The site on 12257_t:CDS:1, a protein from Glomeromycetes, poses a problem of mixed chemistry. A short helix presents hydrophobic side chains among acidic ones, and the neighbouring loops add aromatic, polar and basic groups. A binder has to cover the greasy surface without burying polar groups unpaired.

The target sequence, possibly one domain of the protein: MPDIDLNFIIRGDGVDGIFTLSVDNGKSVEFLKNEIRTNQRNLNKFDLYKNFSQSNNALVSTLRNPVTPDERQGRLMVPQEKISEYFTVLDIHALRENPPYLPEDGEIGPINVIIYPSAE

The starting design, a 63-residue minibinder of three helices: SNISRQTFEYLFKAMLAIVKENVPGFDEEFVADLREEVKAEAEKSPSEEEWRAYLERKIEELQ

Predicted complex (target, then binder):
């Protein structure tokens, strides 16, 4: 099975901070967190939340200035679960229909995963 | 609250891609009828989990 391409944002970053990783959705969320640590050397402890919002600018704004400060956007991705528990057949088709970016058009695709760094 | 238009279109495109292979007579009329039905469900203000569960059930129904 081919990897899926996912767009990530760290809470507090702007749209220019969105990055893409190719992942095997048969792997665990913990495996994905390790791949993120390799890519983002300053991240140590963090949680991943599956994003449902399809407006990148609205999400970035909400993450920077949340209406409810303790409320996290999206659905917590539990490290012991497979990525496929969160990116099912419906999501895989949505990703294919809405690719991570179209370089000729210059538009970055939707953010799929939110990274919430821990203070610990 | 209500499923946003962007979220609706994002997942509706995915639904169409899945069912296209299994629906004989897949045409503009089928898509318009399906869109109206799915939109009516979205207007009931389901949670994201309820919305996704509905779409997955609908996909199974059409196969």
């Amino acid at each position: 099975m081919p990897d899926i391409d996912l767009n990530f944002i760290i809470r507090g970053d702007g749209v220019d901070g969105i990055f893409t990783l190719s992942v095997d959705n048969g792997k665990s969320v913990e495996f994905l967190k390790n791949e993120i640590r390799t890519n983002q050397r300053n991240l140590n402890k963090f949680d991943l939340y599956k994003n449902f919002s399809q407006s990148n600018n609205a999400l970035v704004s909400t993450l920077r200035n949340p209406v409810t400060p303790d409320e996290r956007q999206g659905r917590l991705m539990v490290p012991q679960e497979k990525i496929s528990e969160y990116f099912t057949v419906l999501d895989i088709h949505a990703l294919r229909e809405n690719p991570p970016y179209l370089p000729e058009d210059g538009e970055i695709g939707p953010i799929n995963v939110i990274i919430y760094p821990s203070a610990e | 609250s209500n499923i946003s238009r962007q979220t609706f279109e994002y997942l509706f495109k995915a639904m169409l891609a899945i069912v296209k292979e299994n629906v004989p007579g897949f045409d503009e009329e089928f898509v318009a009828d399906l869109r109206e039905e799915v939109k009516a469900e979205a207007e009931k203000s389901p949670s994201e989990e309820e919305w996704r569960a509905y779409l997955e059930r609908k996909i199974e129904e059409l196969q």

All structures and outcomes here are predictions from models, untested by experiment. Each mutant is made from and compared with the template, the best design up to that point.

## Mutant 1

E49L+R52Y+L55Y alters helix 3, where E49 forms a salt bridge with target R75 and L55 rests on target L90. Binder R52 pairs with target D91, lying against F52 and near the like-charged K50. Predicted binding is reduced. No reliable complex emerges, possibly because the edits remove the charges needed for the salt bridges.

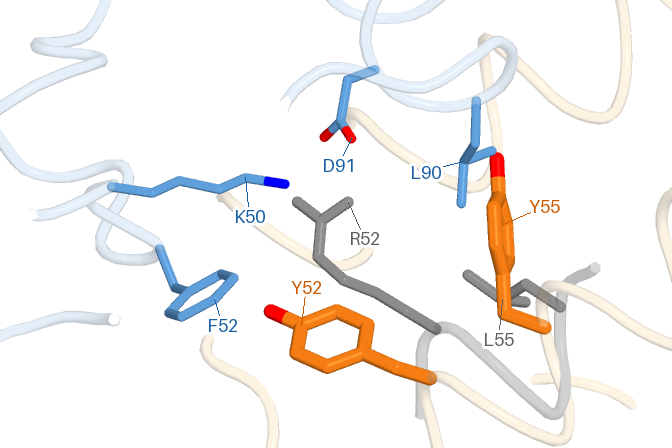
R52Y+L55Y overlaid on the template pose near target K50, F52, L90 and D91, with old side chains gray, new ones orange and target residues blue. Only one of the repeated predictions is pictured each time, with dashes for its possible hydrogen bonds; a bond that most other predictions lack is treated as absent in the text.

## Mutant 2

In Q6K+N22L+R52H, the same arginine changes along with Q6, which touches target Q54 and hydrogen-bonds to the S55 backbone, and N22, which has no steady contact. The result is reduced predicted binding. The binder's placement is uncertain, so contacts cannot identify the cause.

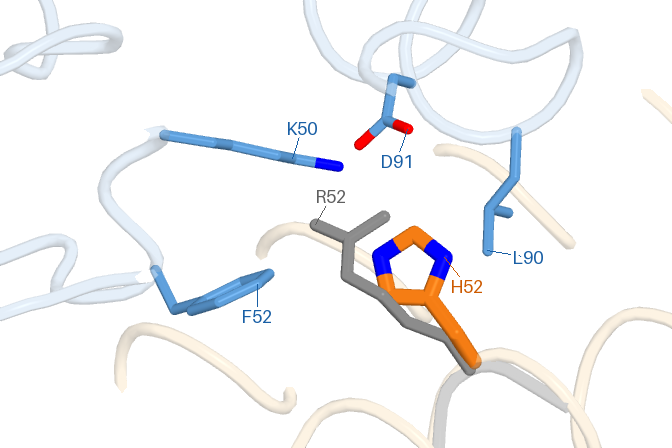
R52H overlaid on the template pose beside target K50, F52, L90 and D91.

## Mutant 3

Y10V+L55I+I59L replaces a tyrosine nestled among target Q54, A94, N98 and P110. Binder L55 contacts target L90, which I59 only grazes. Predicted binding falls, and no pose is well defined. A short, branched valine probably cannot span the surface that the ring covers.

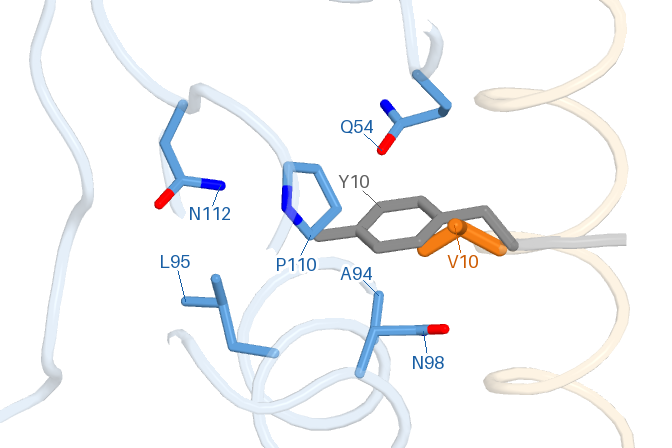
Y10V on the template pose, with target Q54, A94, N98 and P110.

## Mutant 4

Y10F+E49D+E56W takes the hydroxyl off that tyrosine, shortens the partner of target R75, and replaces a glutamate hydrogen-bonded to target T88. Together the edits reduce predicted binding. Disturbed polar contacts are a plausible cause, but there is no dependable pose to check.

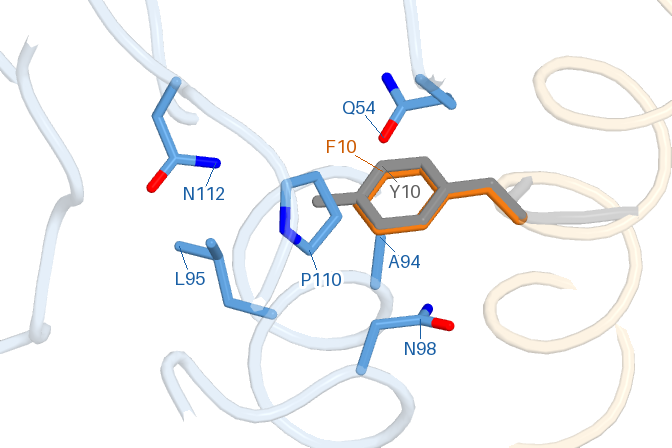
Y10F on the template pose amid target Q54, A94, N98 and P110.

## Mutant 5

A17S+V23R+E56V changes an alanine lying against target E97, a loop valine with no steady contact, and the partner of target T88. Predicted binding improves, and this becomes the template.

Binder S17 hydrogen-bonds to target H93, R96 and E97, while R23 and V56 make no steady contact. Elsewhere the binder gains packing on target M1 and P2, and its R52 is no longer close to target K50, though Y10 leaves target Q54 and E48 leaves target F52. A small hydroxyl seems to suit the polar side of the target helix, but its contribution is not isolated.

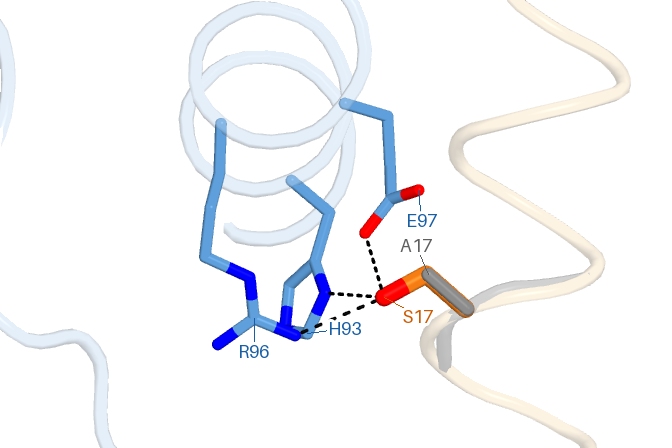
A17S beside target H93, R96 and E97, with the old binder laid onto the new pose.

## Mutant 6

Before A14G+R52H+A53D, binder A14 sits against target H93 and A94, R52 pairs with target D91, and A53 has no stable partner. Predicted binding drops sharply, with no credible pose. Giving up both methyl packing and a salt bridge may be costly in this combination.

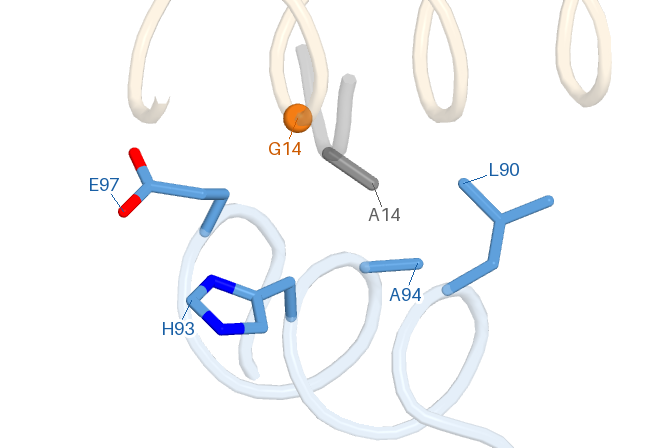
A14G on the template pose, facing target L90, H93, A94 and E97.

## Mutant 7

Q6K+K39E+R52H exchanges the partner of target D91 along with Q6 and K39, neither of which steadily touches the target in this template. A large reduction in predicted binding follows. The complex is unresolved, and perhaps nothing here compensates for removing the arginine.

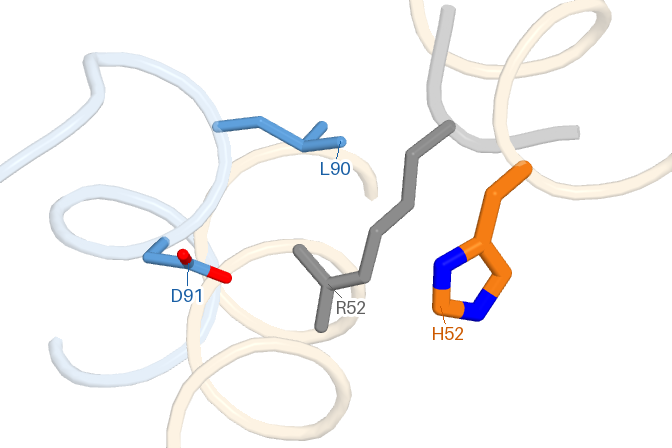
R52H on the template pose next to target L90 and D91.

## Mutant 8

A14G+M15F+R52H removes the methyl facing target H93 and A94, replaces a methionine that brushes target L90, and swaps the arginine paired with target D91. Predicted binding is greatly improved, and all three edits enter the template.

The binder shifts. Its H52 hydrogen-bonds to target K50 and D91 and fits against F52 and L90, while G14 and F15 touch the target only lightly. Binder T7 gains a hydrogen bond to the target Q54 backbone, and Y10 settles against target Q54 and P110.

Histidine can both donate and accept hydrogen bonds, which suits a place between lysine and aspartate. Yet R52H also appears in mutants 2, 6 and 7, and with A14G in mutant 6. Its value probably depends on the shifted pose, which F15 may support or D53 may have prevented.

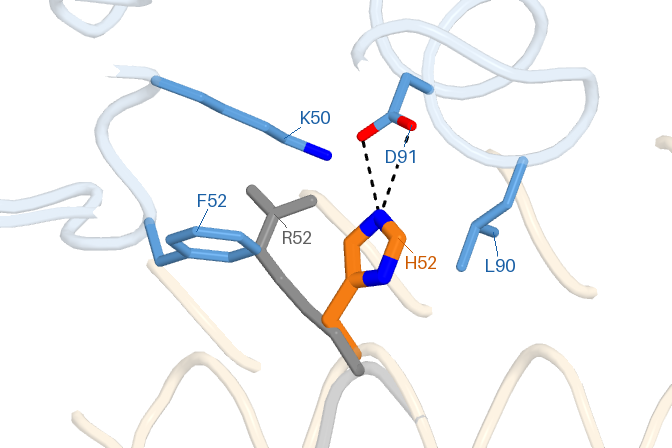
R52H among target K50, F52, L90 and D91, with the old binder laid onto the new pose.

## Mutant 9

I18D+E49Y+V56T edits an isoleucine covering target V89, L90 and H93, a glutamate against target F52, and a valine that now reaches target L90. Predicted binding is much reduced. No convincing pose remains, plausibly because burying aspartate against hydrophobic side chains strips away its water without supplying a partner.

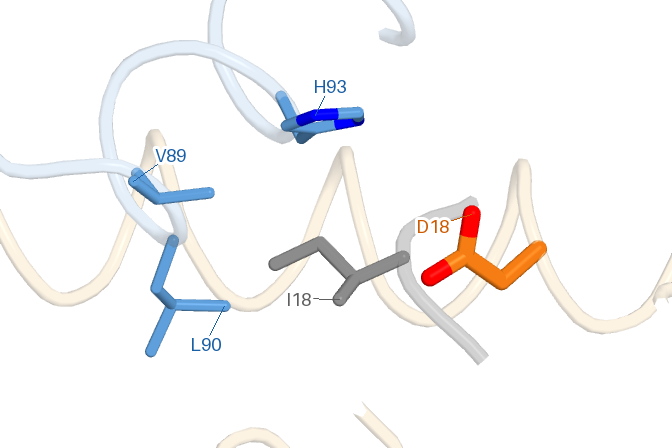
I18D on the template pose, opposite target V89, L90 and H93.

## Mutant 10

F15L+S17A+V56E affects F15's light touch on target L90, S17's hydrogen bond to target H93, and V56's packing on target L90. These edits strongly reduce predicted binding and leave the placement undetermined. Although A17 and E56 are original residues, position 56 now faces a leucine, where a charge may be less welcome.

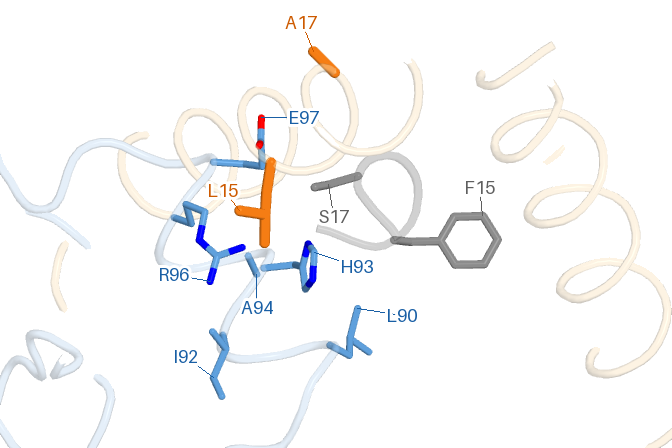
F15L+S17A on the template pose, with target L90, H93, A94 and E97.

## Mutant 11

Y10H+I18Y+H52Q spans the interface: Y10 lies on target Q54, A94, N98 and P110, I18 covers target V89, L90 and H93, and H52 links target K50 and D91. The loss in predicted binding is large. Without a trustworthy pose, it cannot be divided among these well-connected positions.

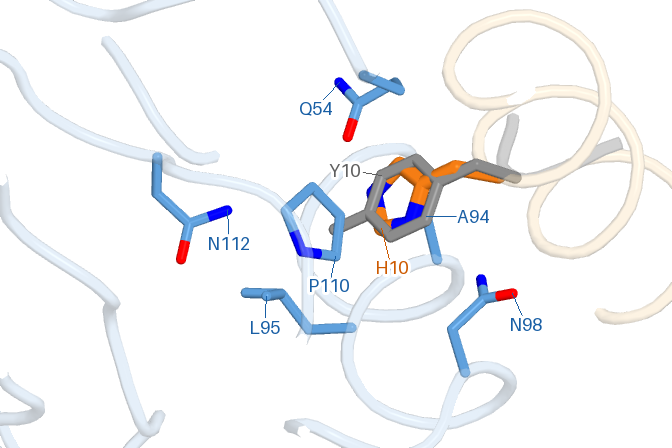
Y10H on the template pose near target Q54, A94, N98 and P110.

## Mutant 12

F30Q+K39E+S45A changes helix 2 and a loop, at positions with no steady target contact. Predicted binding is improved, and the edits are carried forward. The new residues also stay off the target, and binder H52 loses its packing on target D91 while keeping the hydrogen bond. Contacts do not explain the gain; an effect on the binder's fold or charge is possible.

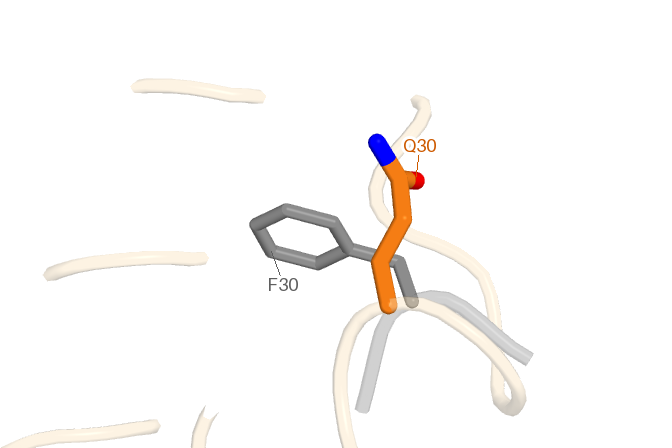
F30Q, with no target residue near enough to draw.

## Mutant 13

In Q6K+S17A+E43A, the outgoing glutamine touches target Q54, the serine hydrogen-bonds to target H93, and the glutamate has no steady contact. Predicted binding is essentially unchanged, so the template stays. Binder K6 forms a salt bridge with target E107, A17 still meets target E97, and E21 picks up a hydrogen bond to target H93. These gains may offset the missing hydroxyl.

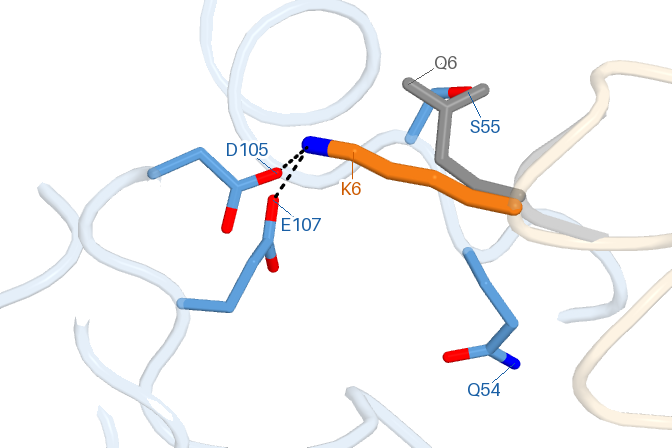
Q6K with target Q54, S55, D105 and E107.

## Mutant 14

Q6S+T7F+G14L alters helix 1, where Q6 touches target Q54, T7 hydrogen-bonds to that residue's backbone, and G14 skims the target helix. Predicted binding falls steeply.

In a shifted pose, S6 has no steady contact, F7 meets target Q54 and Y101, and L14 presses on target H93, A94 and E97. The binder's N-terminal residues find new hydrogen bonds, but Y10 loses target Q54 and A94. The added bulk probably pushes helix 1 out of its closer fit.

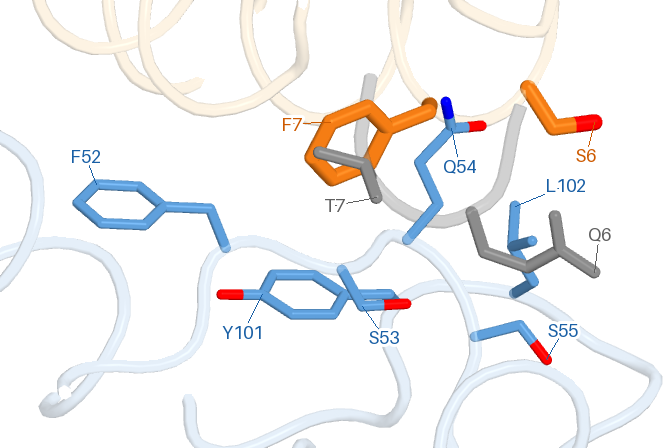
Q6S+T7F near target F52, S53, Q54, S55 and Y101.

## Mutant 15

Y10L+E48D+E49Q replaces the ring lying between target Q54 and N98, plus glutamates beside target F52: E48 hydrogen-bonds to target S53, and E49 pairs with target R75. Predicted binding is greatly reduced, with no clear docking arrangement. Losing the flat ring, shortening one acid and neutralizing the other could each contribute.

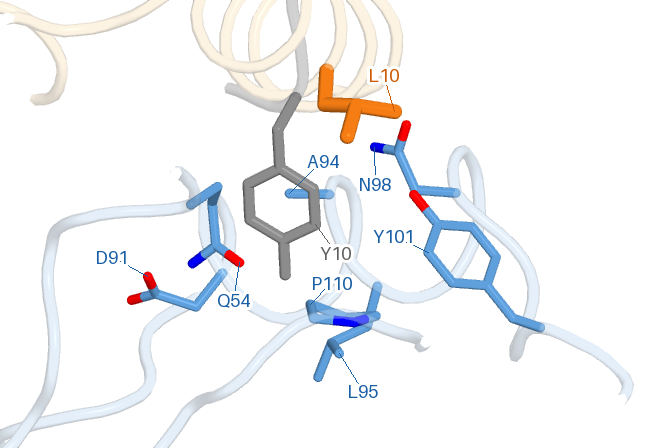
Y10L on the template pose among target Q54, A94, N98 and P110.

## Mutant 16

T7D+F15I+S17A changes the hydrogen-bond partners of the target's Q54 backbone and H93, along with the phenylalanine grazing target L90. Predicted binding suffers a large reduction, and the model finds no settled pose. Since mutant 13 accommodates S17A, suspicion falls more on the charge at position 7 or the branching at 15.

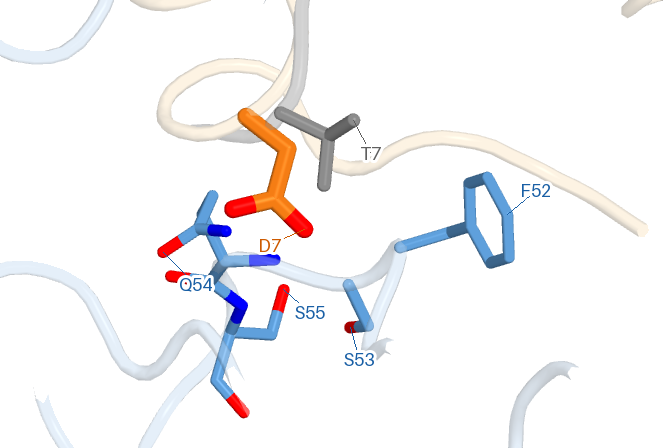
T7D on the template pose beside target F52, S53, Q54 and S55.

## Mutant 17

Y10F+K13E+E49L edits the tyrosine on target Q54, A94, N98 and P110, a lysine just reaching target E97 and N98, and the partner of target R75. Predicted binding is sharply reduced.

Binder F10 keeps much of the ring's packing, but E13 sits near the like-charged target E97, and L49 touches target R75 without a salt bridge. Binder S4 and T7 also lose their hydrogen bonds. Poorer charge matching is a likely cause, though the tyrosine hydroxyl may matter too.

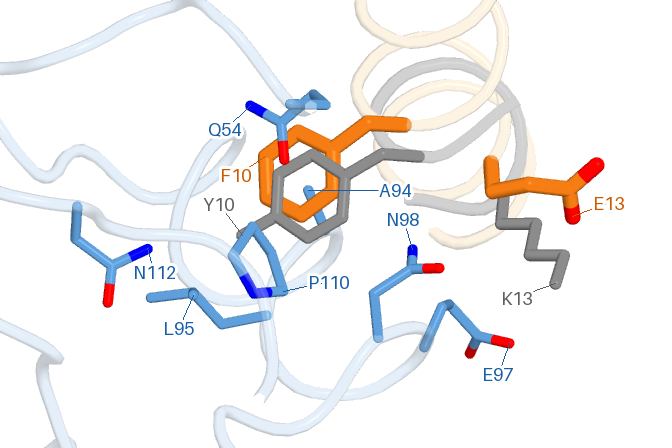
Y10F+K13E with target Q54, A94, L95, E97 and N98.

## Mutant 18

With K13H+E21Y+H52V, residues lightly touching target E97, N98 and H93 change together with the histidine linking target K50 and D91. Predicted binding is far lower. No pose can be trusted, but valine's side chain cannot hydrogen-bond and would presumably leave those charged groups without their binder partner.

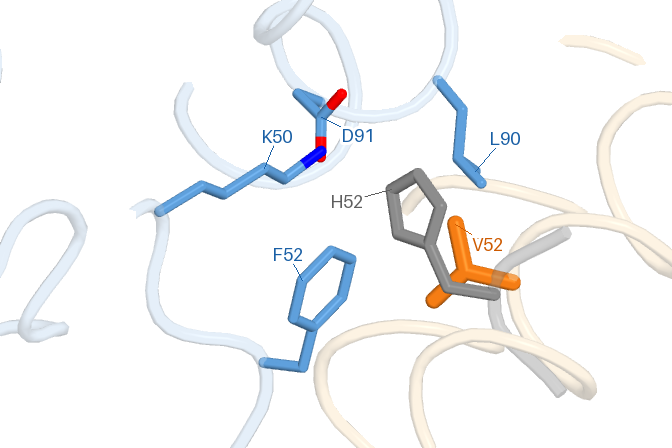
H52V on the template pose, facing target K50, F52, L90 and D91.

## Mutant 19

S4V+K13E+I18F replaces a serine hydrogen-bonded to target S55, the lysine near target E97 and N98, and the isoleucine on target V89, L90 and H93. The combination greatly reduces predicted binding.

Binder V4 has no steady contact, E13 hydrogen-bonds to target N98, and F18 keeps target V89 and H93 but loses L90. Hydrogen bonds from the Y10 backbone to target N98 and from E48 to target S53 also disappear, suggesting a poorer fit across the interface.

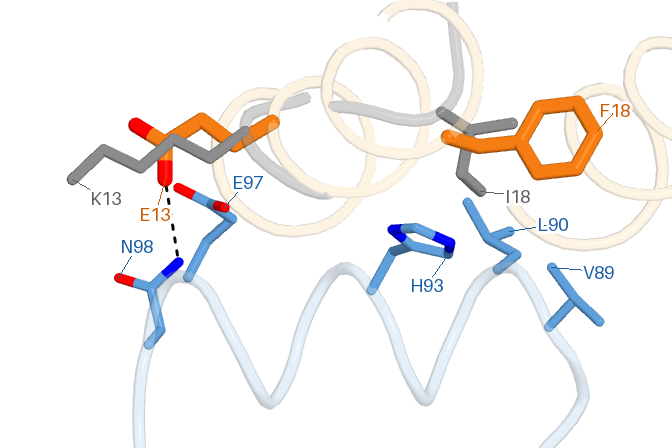
K13E+I18F with target V89, L90, H93, E97 and N98.

## The resulting design

The best design is mutant 12, with predicted binding greatly improved over the start. It carries A14G+M15F+S45A+F30Q+K39E alongside A17S+V23R+R52H+E56V, all accumulated from mutants 5, 8 and 12, and its interface is modelled with confidence.

Its sequence: SNISRQTFEYLFKGFLSIVKENRPGFDEEQVADLREEVEAEAEKAPSEEEWHAYLVRKIEELQ

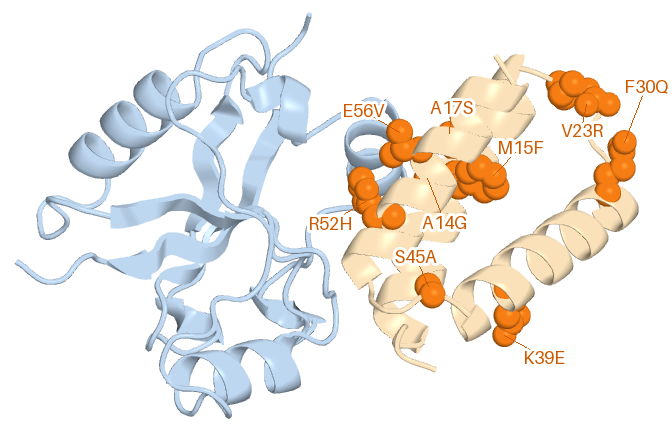
The final complex, with the target pale blue, the binder pale orange and side chains that differ from the start as orange spheres.

## What this target wants

The predictions favor a hydrophobic centre around target L90, supplied by binder L11, I18, L55, V56 and I59. Along helix 1, they favor tyrosine at 10 against target Q54, A94, N98 and P110, and a very small residue at 14, together with F15. In that setting, histidine at binder position 52 suits target K50 and D91.

At the rim, the preferred binder residues are polar: S4 and T7 for target S55 and Q54, and E48 and E49 for target S53 and R75. Binder S17 engages target H93 but appears replaceable when other contacts compensate.

The predictions argue against acids at binder positions 7, 13 and 18, or at 56 once it faces target L90. They also disfavor bulk at 14, aromatics at 18, and replacing Y10 or H52. Every edit comes in a group, so these preferences are inferences, and R52H shows how much an outcome can depend on the accompanying edits.